# Designing a nanobody against the anti-sigma F factor antagonist

Target, the anti-sigma F factor antagonist from Bacillota: MILKTERQGANLIVFIDGELDLETAPLFKETIEKKLNQYESVRHLILDLEKVSFIDSSGLGAILGRYKRLSGQGGKISAIKVSQPVKRIFELSGLLKVVKIYENRQQALDNK

Starting nanobody, numbered sequentially rather than by an antibody scheme: EVQLVESGGRLVRTGGSLRLSCAASGFTSNIIVMGWFRQAPGKEREVVAAIIAGVDYTWHADSVKGRFTISRDNAKNTVYLQMNSLKPEDTAVYYCAAAAWGSDGRSIIIYWGQGTQVTVSS

Predicted complex (target, then binder):
Amino acid sequence: MILKTERQGANLIVFIDGELDLETAPLFKETIEKKLNQYESVRHLILDLEKVSFIDSSGLGAILGRYKRLSGQGGKISAIKVSQPVKRIFELSGLLKVVKIYENRQQALDNK
Amino acid sequence: EVQLVESGGRLVRTGGSLRLSCAASGFTSNIIVMGWFRQAPGKEREVVAAIIAGVDYTWHADSVKGRFTISRDNAKNTVYLQMNSLKPEDTAVYYCAAAAWGSDGRSIIIYWGQGTQVTVSS
Repeated sequence: MILKTERQGANLIVFIDGELDLETAPLFKETIEKKLNQYESVRHLILDLEKVSFIDSSGLGAILGRYKRLSGQGGKISAIKVSQPVKRIFELSGLLKVVKIYENRQQALDNK
Repeated sequence: EVQLVESGGRLVRTGGSLRLSCAASGFTSNIIVMGWFRQAPGKEREVVAAIIAGVDYTWHADSVKGRFTISRDNAKNTVYLQMNSLKPEDTAVYYCAAAAWGSDGRSIIIYWGQGTQVTVSS
């Protein structure tokens, strides 16, 4: 799994290339935690899932952990470029209540 | 394959309580999410509650928040729905469901139980 990050003001965009699962969830958590500690002004985490075709329960848990941290600081999580299988998992698990899905980064950036 | 077997549905009075169980068997390692759905006569099937496998996260529909609680026994691959303060509008067939990745890794397969009838009388 390869992670890239980009900050735009209060937004932190995370590009995920690979699978988000039991083996990769620790790196995902660590990378985002480091960036949130470094950029205390971030209030919106945007996950670019274009290159993610697989996510298991550990991956969902890692996303929820990031939501719990951000919501405690008044922040939010969005996802963009979500595949239909991953979107269906979000729908069935109720994650759409906490993670908003947008078509692209501009739509996510335009929402507070 | 995954097989889901529900139990616990019956007739109860308004204000009563009931606990539903759903045991999962077969190739359960690919299950990502388990949950409860319900379908009342003449209505669409709706999600009631969900739990993500192996993590401490649950979700409940607004119509049942504070009254229903989903939980899981990880050792038994069993999920429960504790239903308190039951109302006549909770009358429905309740279905256990599990979402898992298909063997091709590109699709989601939804496994359904047979359903269990819950009837709440006035």

All structures and binding effects described here were computed rather than measured.

## 1. V33Y

The V33Y mutant was predicted to be a weaker binder than the starting design, which served as the first template (the best design so far). The binder's V33, in CDR1, had rested against target L92 and S93, but with tyrosine there, no reliable binding arrangement emerged. A space that suited valine probably could not hold a large phenol ring.

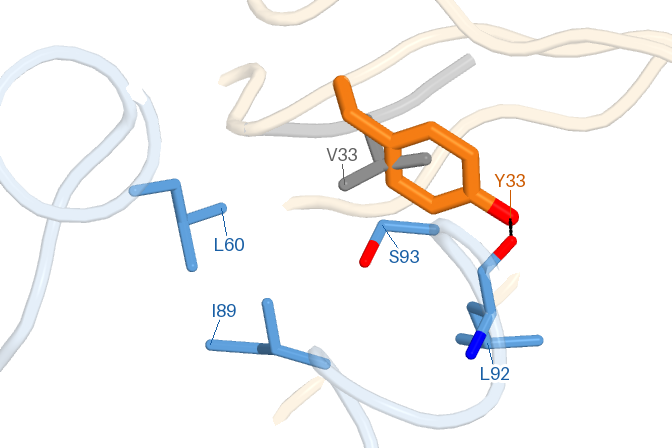
V33Y, with the old side chain in gray, the new one in orange, and target L60, I89, L92 and S93 in blue. In every panel, a dashed line is a polar contact in that particular model; the discussion ignores those that don't recur across predictions.

## 2. G105S

G105S, in CDR3, performed on par with the template in the predictions. Glycine had only grazed target S53, whereas serine lay against target F54. Such a small polar side chain may have covered too little of the ring to matter, and the mutation was not kept.

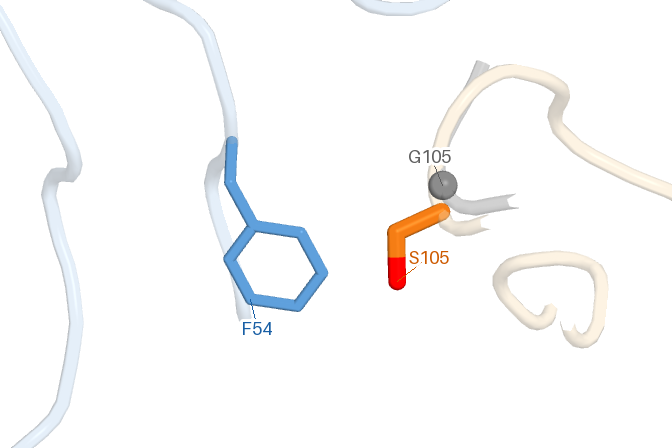
G105S beside target F54.

## 3. V55H

The V55H mutant's modelled grip on the target was no tighter or looser than before. Valine at this CDR2 position had touched target G61. Histidine instead met target S57 and S58 and formed a hydrogen bond to the backbone of S57. A polar group gives up bonds to water when it bonds to a protein, which may be why the exchange came out even. The template kept V55.

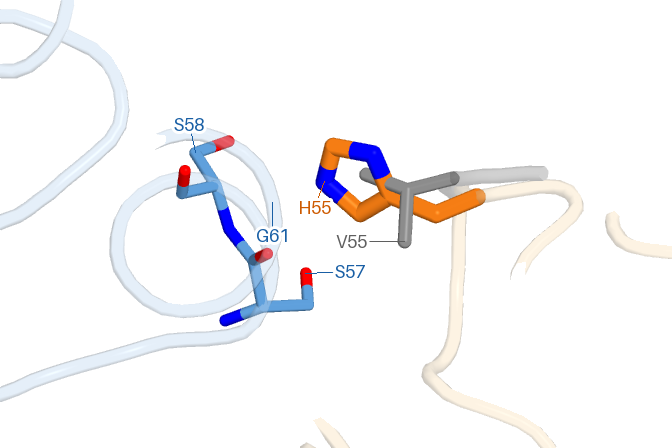
V55H with target S57, S58 and G61.

## 4. I110F

Modelling suggested that the binder lost affinity with I110F. The original CDR3 isoleucine had merely brushed target R88, yet the phenylalanine mutant could not be placed on the target with confidence. So light a contact did not explain the loss. I110 stayed.

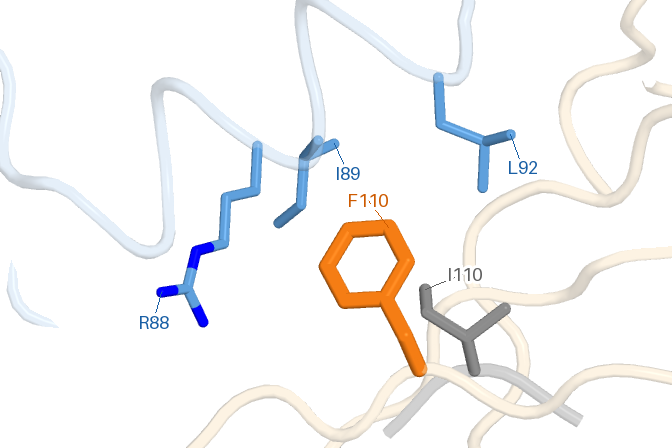
I110F near target R88, I89 and L92.

## 5. Y57F

Set against the template, the Y57F mutant was a stronger predicted binder. The CDR2 tyrosine had leaned on L64 and L95, both in target helices, while phenylalanine contacted L64 alone. The gain therefore did not seem to come from added contacts. More likely, removing the hydroxyl spared a polar group an unfavorable place beside leucines while preserving the ring. Y57F entered the template.

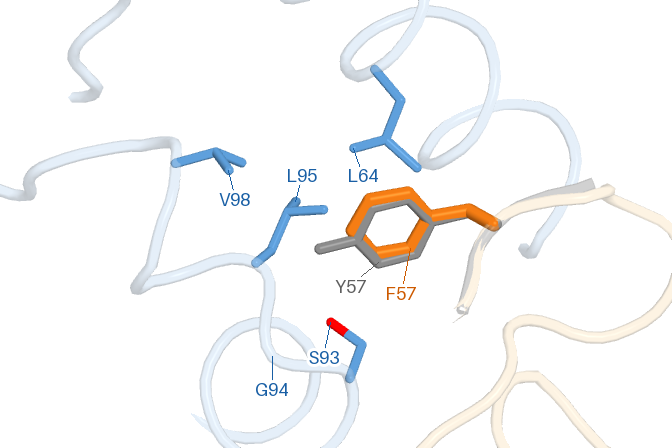
Y57F among target L64, S93, G94, L95 and V98.

## 6. F57N

F57N was computed to perform worse than the new template. The binder's F57 had covered target L64, and with asparagine in its place the model found no convincing complex. A short polar amide was presumably a poor substitute for a broad hydrophobic face, and F57 was retained.

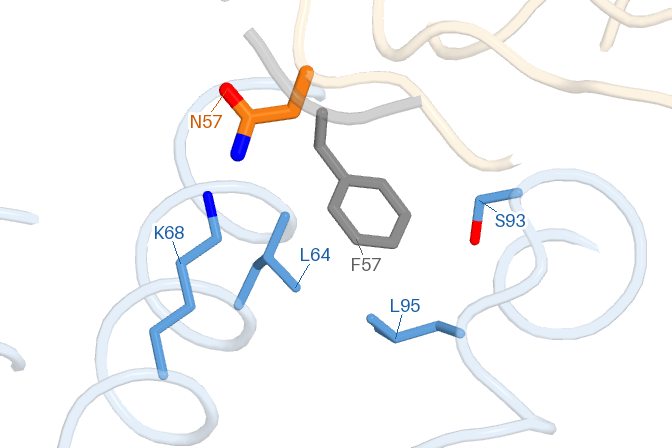
F57N with target L64, K68, S93 and L95.

## 7. D56E, F57H and I110T

With D56E, F57H and I110T together, the predicted grip was looser than before. In the template, binder D56 had no consistent partner, F57 met target L64, and I110 now met target L92. The mutant gave no trustworthy bound structure. Making two hydrophobic residues more polar was a plausible cause, but the mutations could not be judged separately, and none was kept.

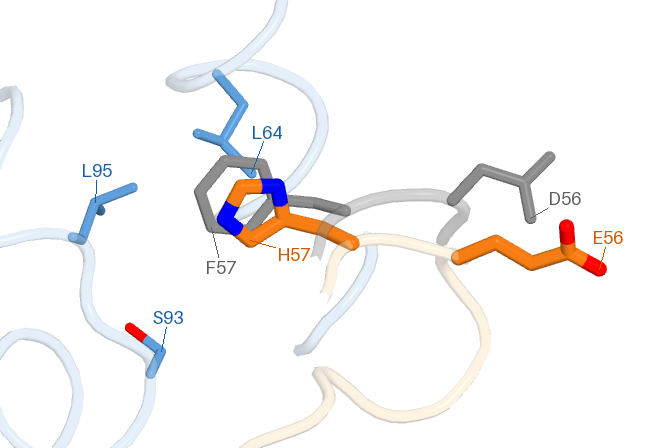
F57H and D56E with target L64, S93 and L95.

## 8. G105R

According to the model, the binder gained affinity with G105R. Glycine had only skimmed target S53 and F54. Arginine lay against F54 and reached target E19 to form a salt bridge. Nearby, binder W101 traded its contact with target I89 for S53 and V86.

Arginine seemed to suit these target loops because it offered an aliphatic stem to the ring and a positive tip to the acid. Serine had touched F54 without benefit, which pointed to reach and charge as the difference. G105R was carried forward.

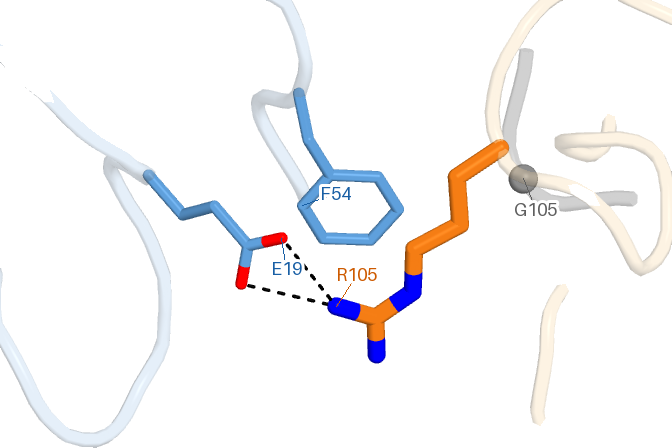
G105R beside target E19 and F54.

## 9. I32L and F57Y

The mutant combining I32L and F57Y was expected to bind more weakly than the template. In CDR1, leucine kept isoleucine's contacts with target D56 and I89 but lost target S57. The restored tyrosine touched target K68 as well as L64. Binder W101 shifted from target S53 to I89, and binder I108 lost target R88.

Undoing the favorable Y57F mutation might have been enough to cause the decline, so the effect of I32L remained uncertain. Neither was adopted.

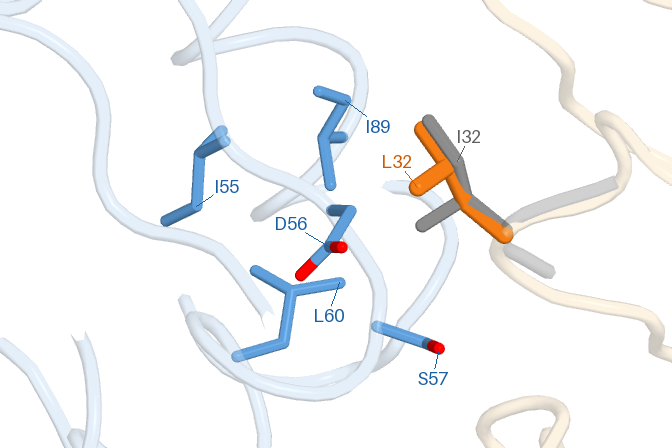
I32L among target I55, D56, S57, L60 and I89.

## 10. I110D

I110D fared worse than the template in the calculations. Isoleucine had rested on target L92, whereas aspartate formed a salt bridge with target R88, and binder W101 lost contact with target S53. The new ion pair apparently did not repay the lost hydrophobic contact and the cost of stripping water from a carboxylate. The template kept I110.

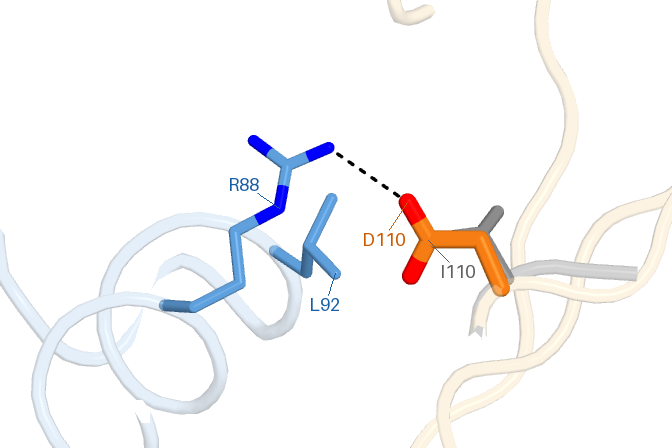
I110D with target R88 and L92.

## 11. A53V and A99L

With A53V and A99L, the computed grip on the target became tighter. Binder position 53, in CDR2, kept its hydrogen bond to target S57, which it made through its backbone. In CDR3, A99 had scarcely reached target I89 and L92, but leucine settled against both. Binder W101 regained target I89, while binder I108 lost target R88.

Filling a hydrophobic gap beside this target helix was the most visible explanation, although A99L was never tested without A53V. Both joined the template.

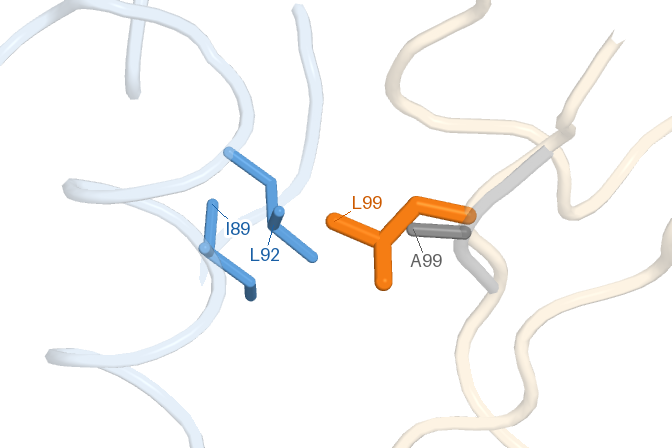
A99L beside target I89 and L92.

## 12. R105M

Modelling indicated that R105M cost the binder affinity. Methionine still lay against target F54, as arginine had, but could not form the salt bridge with target E19. Since a long side chain remained while the charge was removed, this mutant supported the idea that the charge mattered. R105 stayed.

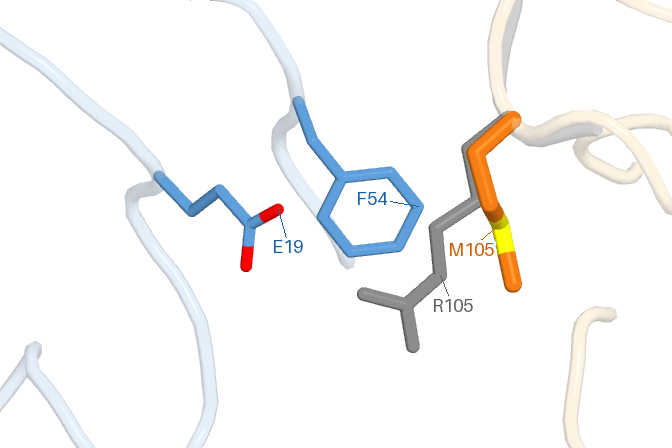
R105M with target E19 and F54.

## 13. W101I and I110W

The mutant carrying W101I and I110W was predicted to be a far weaker binder than the template. In CDR3, W101 had spanned target F54, P85 and I89 and made a hydrogen bond to the backbone of target I55. Isoleucine, smaller and with no side-chain donor, touched only target F54 and D56.

At binder position 110, tryptophan pressed on target L92, where isoleucine had just grazed R88 and L92. Binder W59 gained contact with target S93 and a hydrogen bond to its backbone, and binder R105 added a salt bridge to target D21. The loss of W101 probably outweighed these gains, though I110W may also have done harm. Both mutations were discarded.

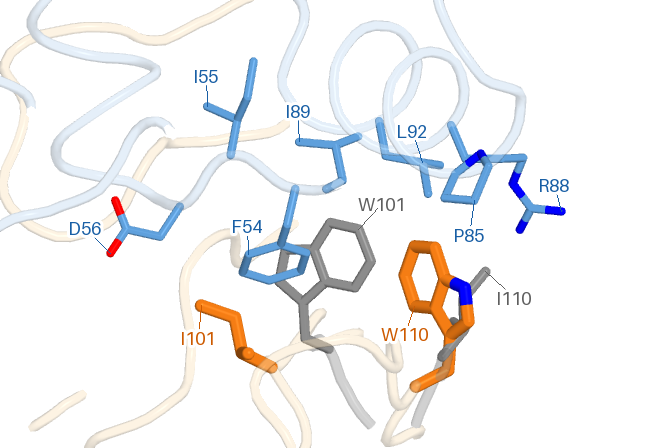
W101I and I110W with target F54, I55, D56, P85, R88, I89 and L92.

## 14. I32V

In the predictions, I32V performed about as well as the template. Valine preserved the contacts with target D56 and S57 and exchanged target I89 for L60. The site appeared to accept either β-branched hydrophobic residue, and the template was left unchanged.

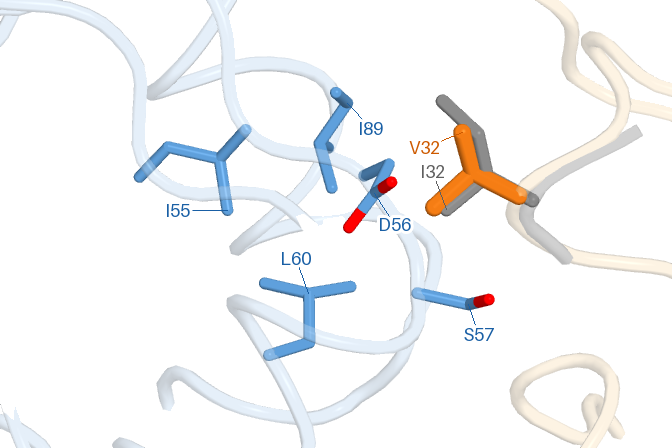
I32V among target I55, D56, S57, L60 and I89.

## 15. I32V, T58S and I108P

Combining I32V, T58S and I108P tightened the predicted grip. Binder V32 touched target D56, S57 and I89, just as isoleucine had, and binder position 58 had no lasting contact before or after. In CDR3, proline kept I108's contacts with target P85 and I89, added target R88, and formed a hydrogen bond to it through the proline backbone. Binder V33 and F37 also picked up contacts with target L92.

Proline restricts the backbone and may have held the loop in a favorable shape. I32V alone had been neutral, but I108P and T58S were never separated, so the credit belonged to the combination. All three entered the template.

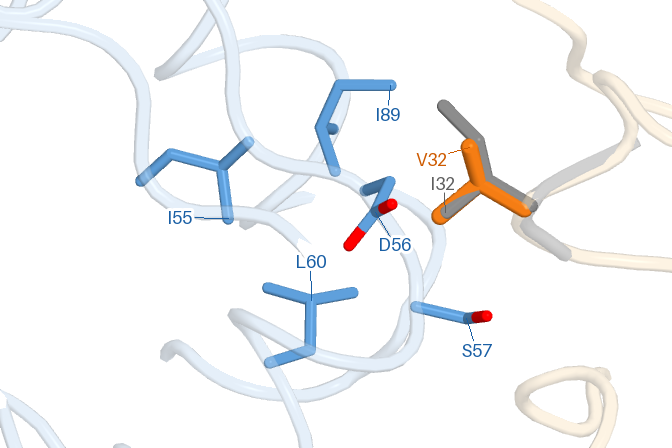
I32V with target I55, D56, S57, L60 and I89.

## 16. V32T, F57M and I110L

Modelling suggested that the binder lost a great deal of affinity with V32T, F57M and I110L. Threonine kept valine's contacts with target D56 and S57 but lost I89. Methionine still reached target L64 but not G94, which F57 touched in this template. Leucine, like I110 before it, only brushed target R88, and it added a faint contact with L92.

A hydroxyl near a hydrophobic partner and the removal of an aromatic ring could each have contributed. None of the three mutations was kept.

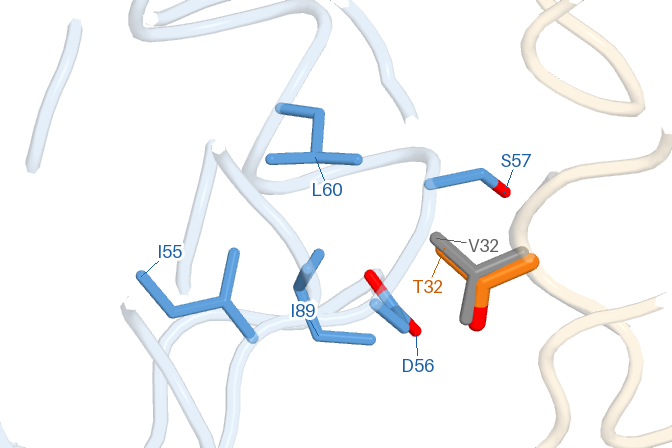
V32T near target I55, D56, S57, L60 and I89.

## 17. F57M and R105T

Set against the template, the mutant with F57M and R105T was a much weaker predicted binder. Methionine met target G61 and L64 in place of L64 and G94. R105 had formed salt bridges with target E19 and D21 and lain against F54, whereas threonine found no stable partner. Binder V32 lost target I89, binder I52 lost target S93, and binder W59 gained target V98 but gave up its hydrogen bond to the backbone of target L92.

The result agreed with the cost of removing arginine in mutant 12, although the share due to F57M was unknown. The template was retained.

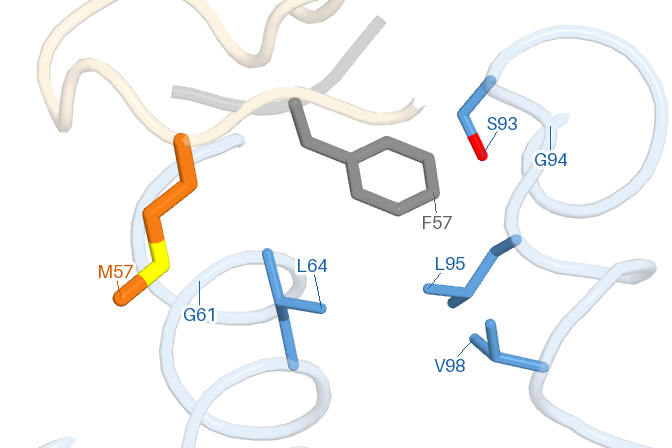
F57M among target G61, L64, S93, G94, L95 and V98.

## The final design

The best design was mutant 15, which carried I32V, A53V, Y57F, T58S, A99L, G105R and I108P. It was predicted to bind far better than the starting nanobody, and its interface was modelled with confidence.

Final sequence: EVQLVESGGRLVRTGGSLRLSCAASGFTSNIVVMGWFRQAPGKEREVVAAIIVGVDFSWHADSVKGRFTISRDNAKNTVYLQMNSLKPEDTAVYYCAALAWGSDRRSPIIYWGQGTQVTVSS

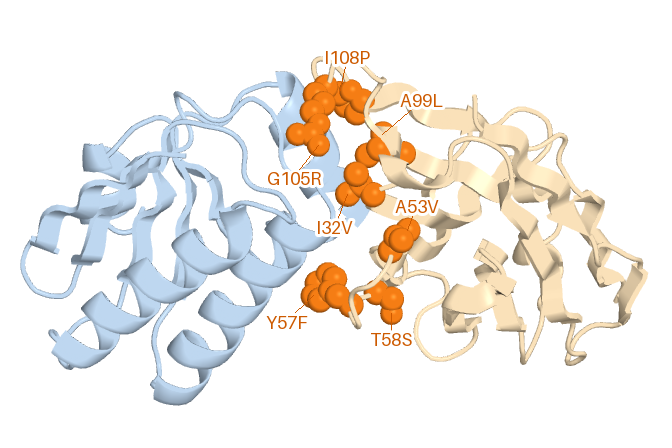
The final complex, with the target in pale blue, the binder in pale orange, and side chains that differ from the start as orange spheres.

## What this target wants from a binder

The predictions favored close hydrophobic cover of the target helix bearing P85, I89 and L92. Binder L99 and P108, each introduced alongside other mutations, supplied this together with V33 and framework F37. Binder W101 linked that helix to the target loop at F54 and I55, using a broad ring and a hydrogen-bond donor. Binder position 105 favored a long, positive side chain that could lie on target F54 and reach E19 and D21.

In the binder's CDR2, phenylalanine at 57 was the best partner tried for target L64. Binder I52, V55 and W59 added packing, and the backbone of V53 bonded to target S57. In CDR1, position 32 accepted valine or isoleucine.

The predictions disfavored tyrosine at binder position 33, asparagine at 57, loss of the charge at 105, and phenylalanine or aspartate at 110. Every mutant that replaced F57, W101 or I110 fared worse, though many carried other mutations too. A new hydrogen bond or salt bridge did not by itself ensure higher predicted affinity, and such bonds were favored where the existing hydrophobic contacts were largely preserved.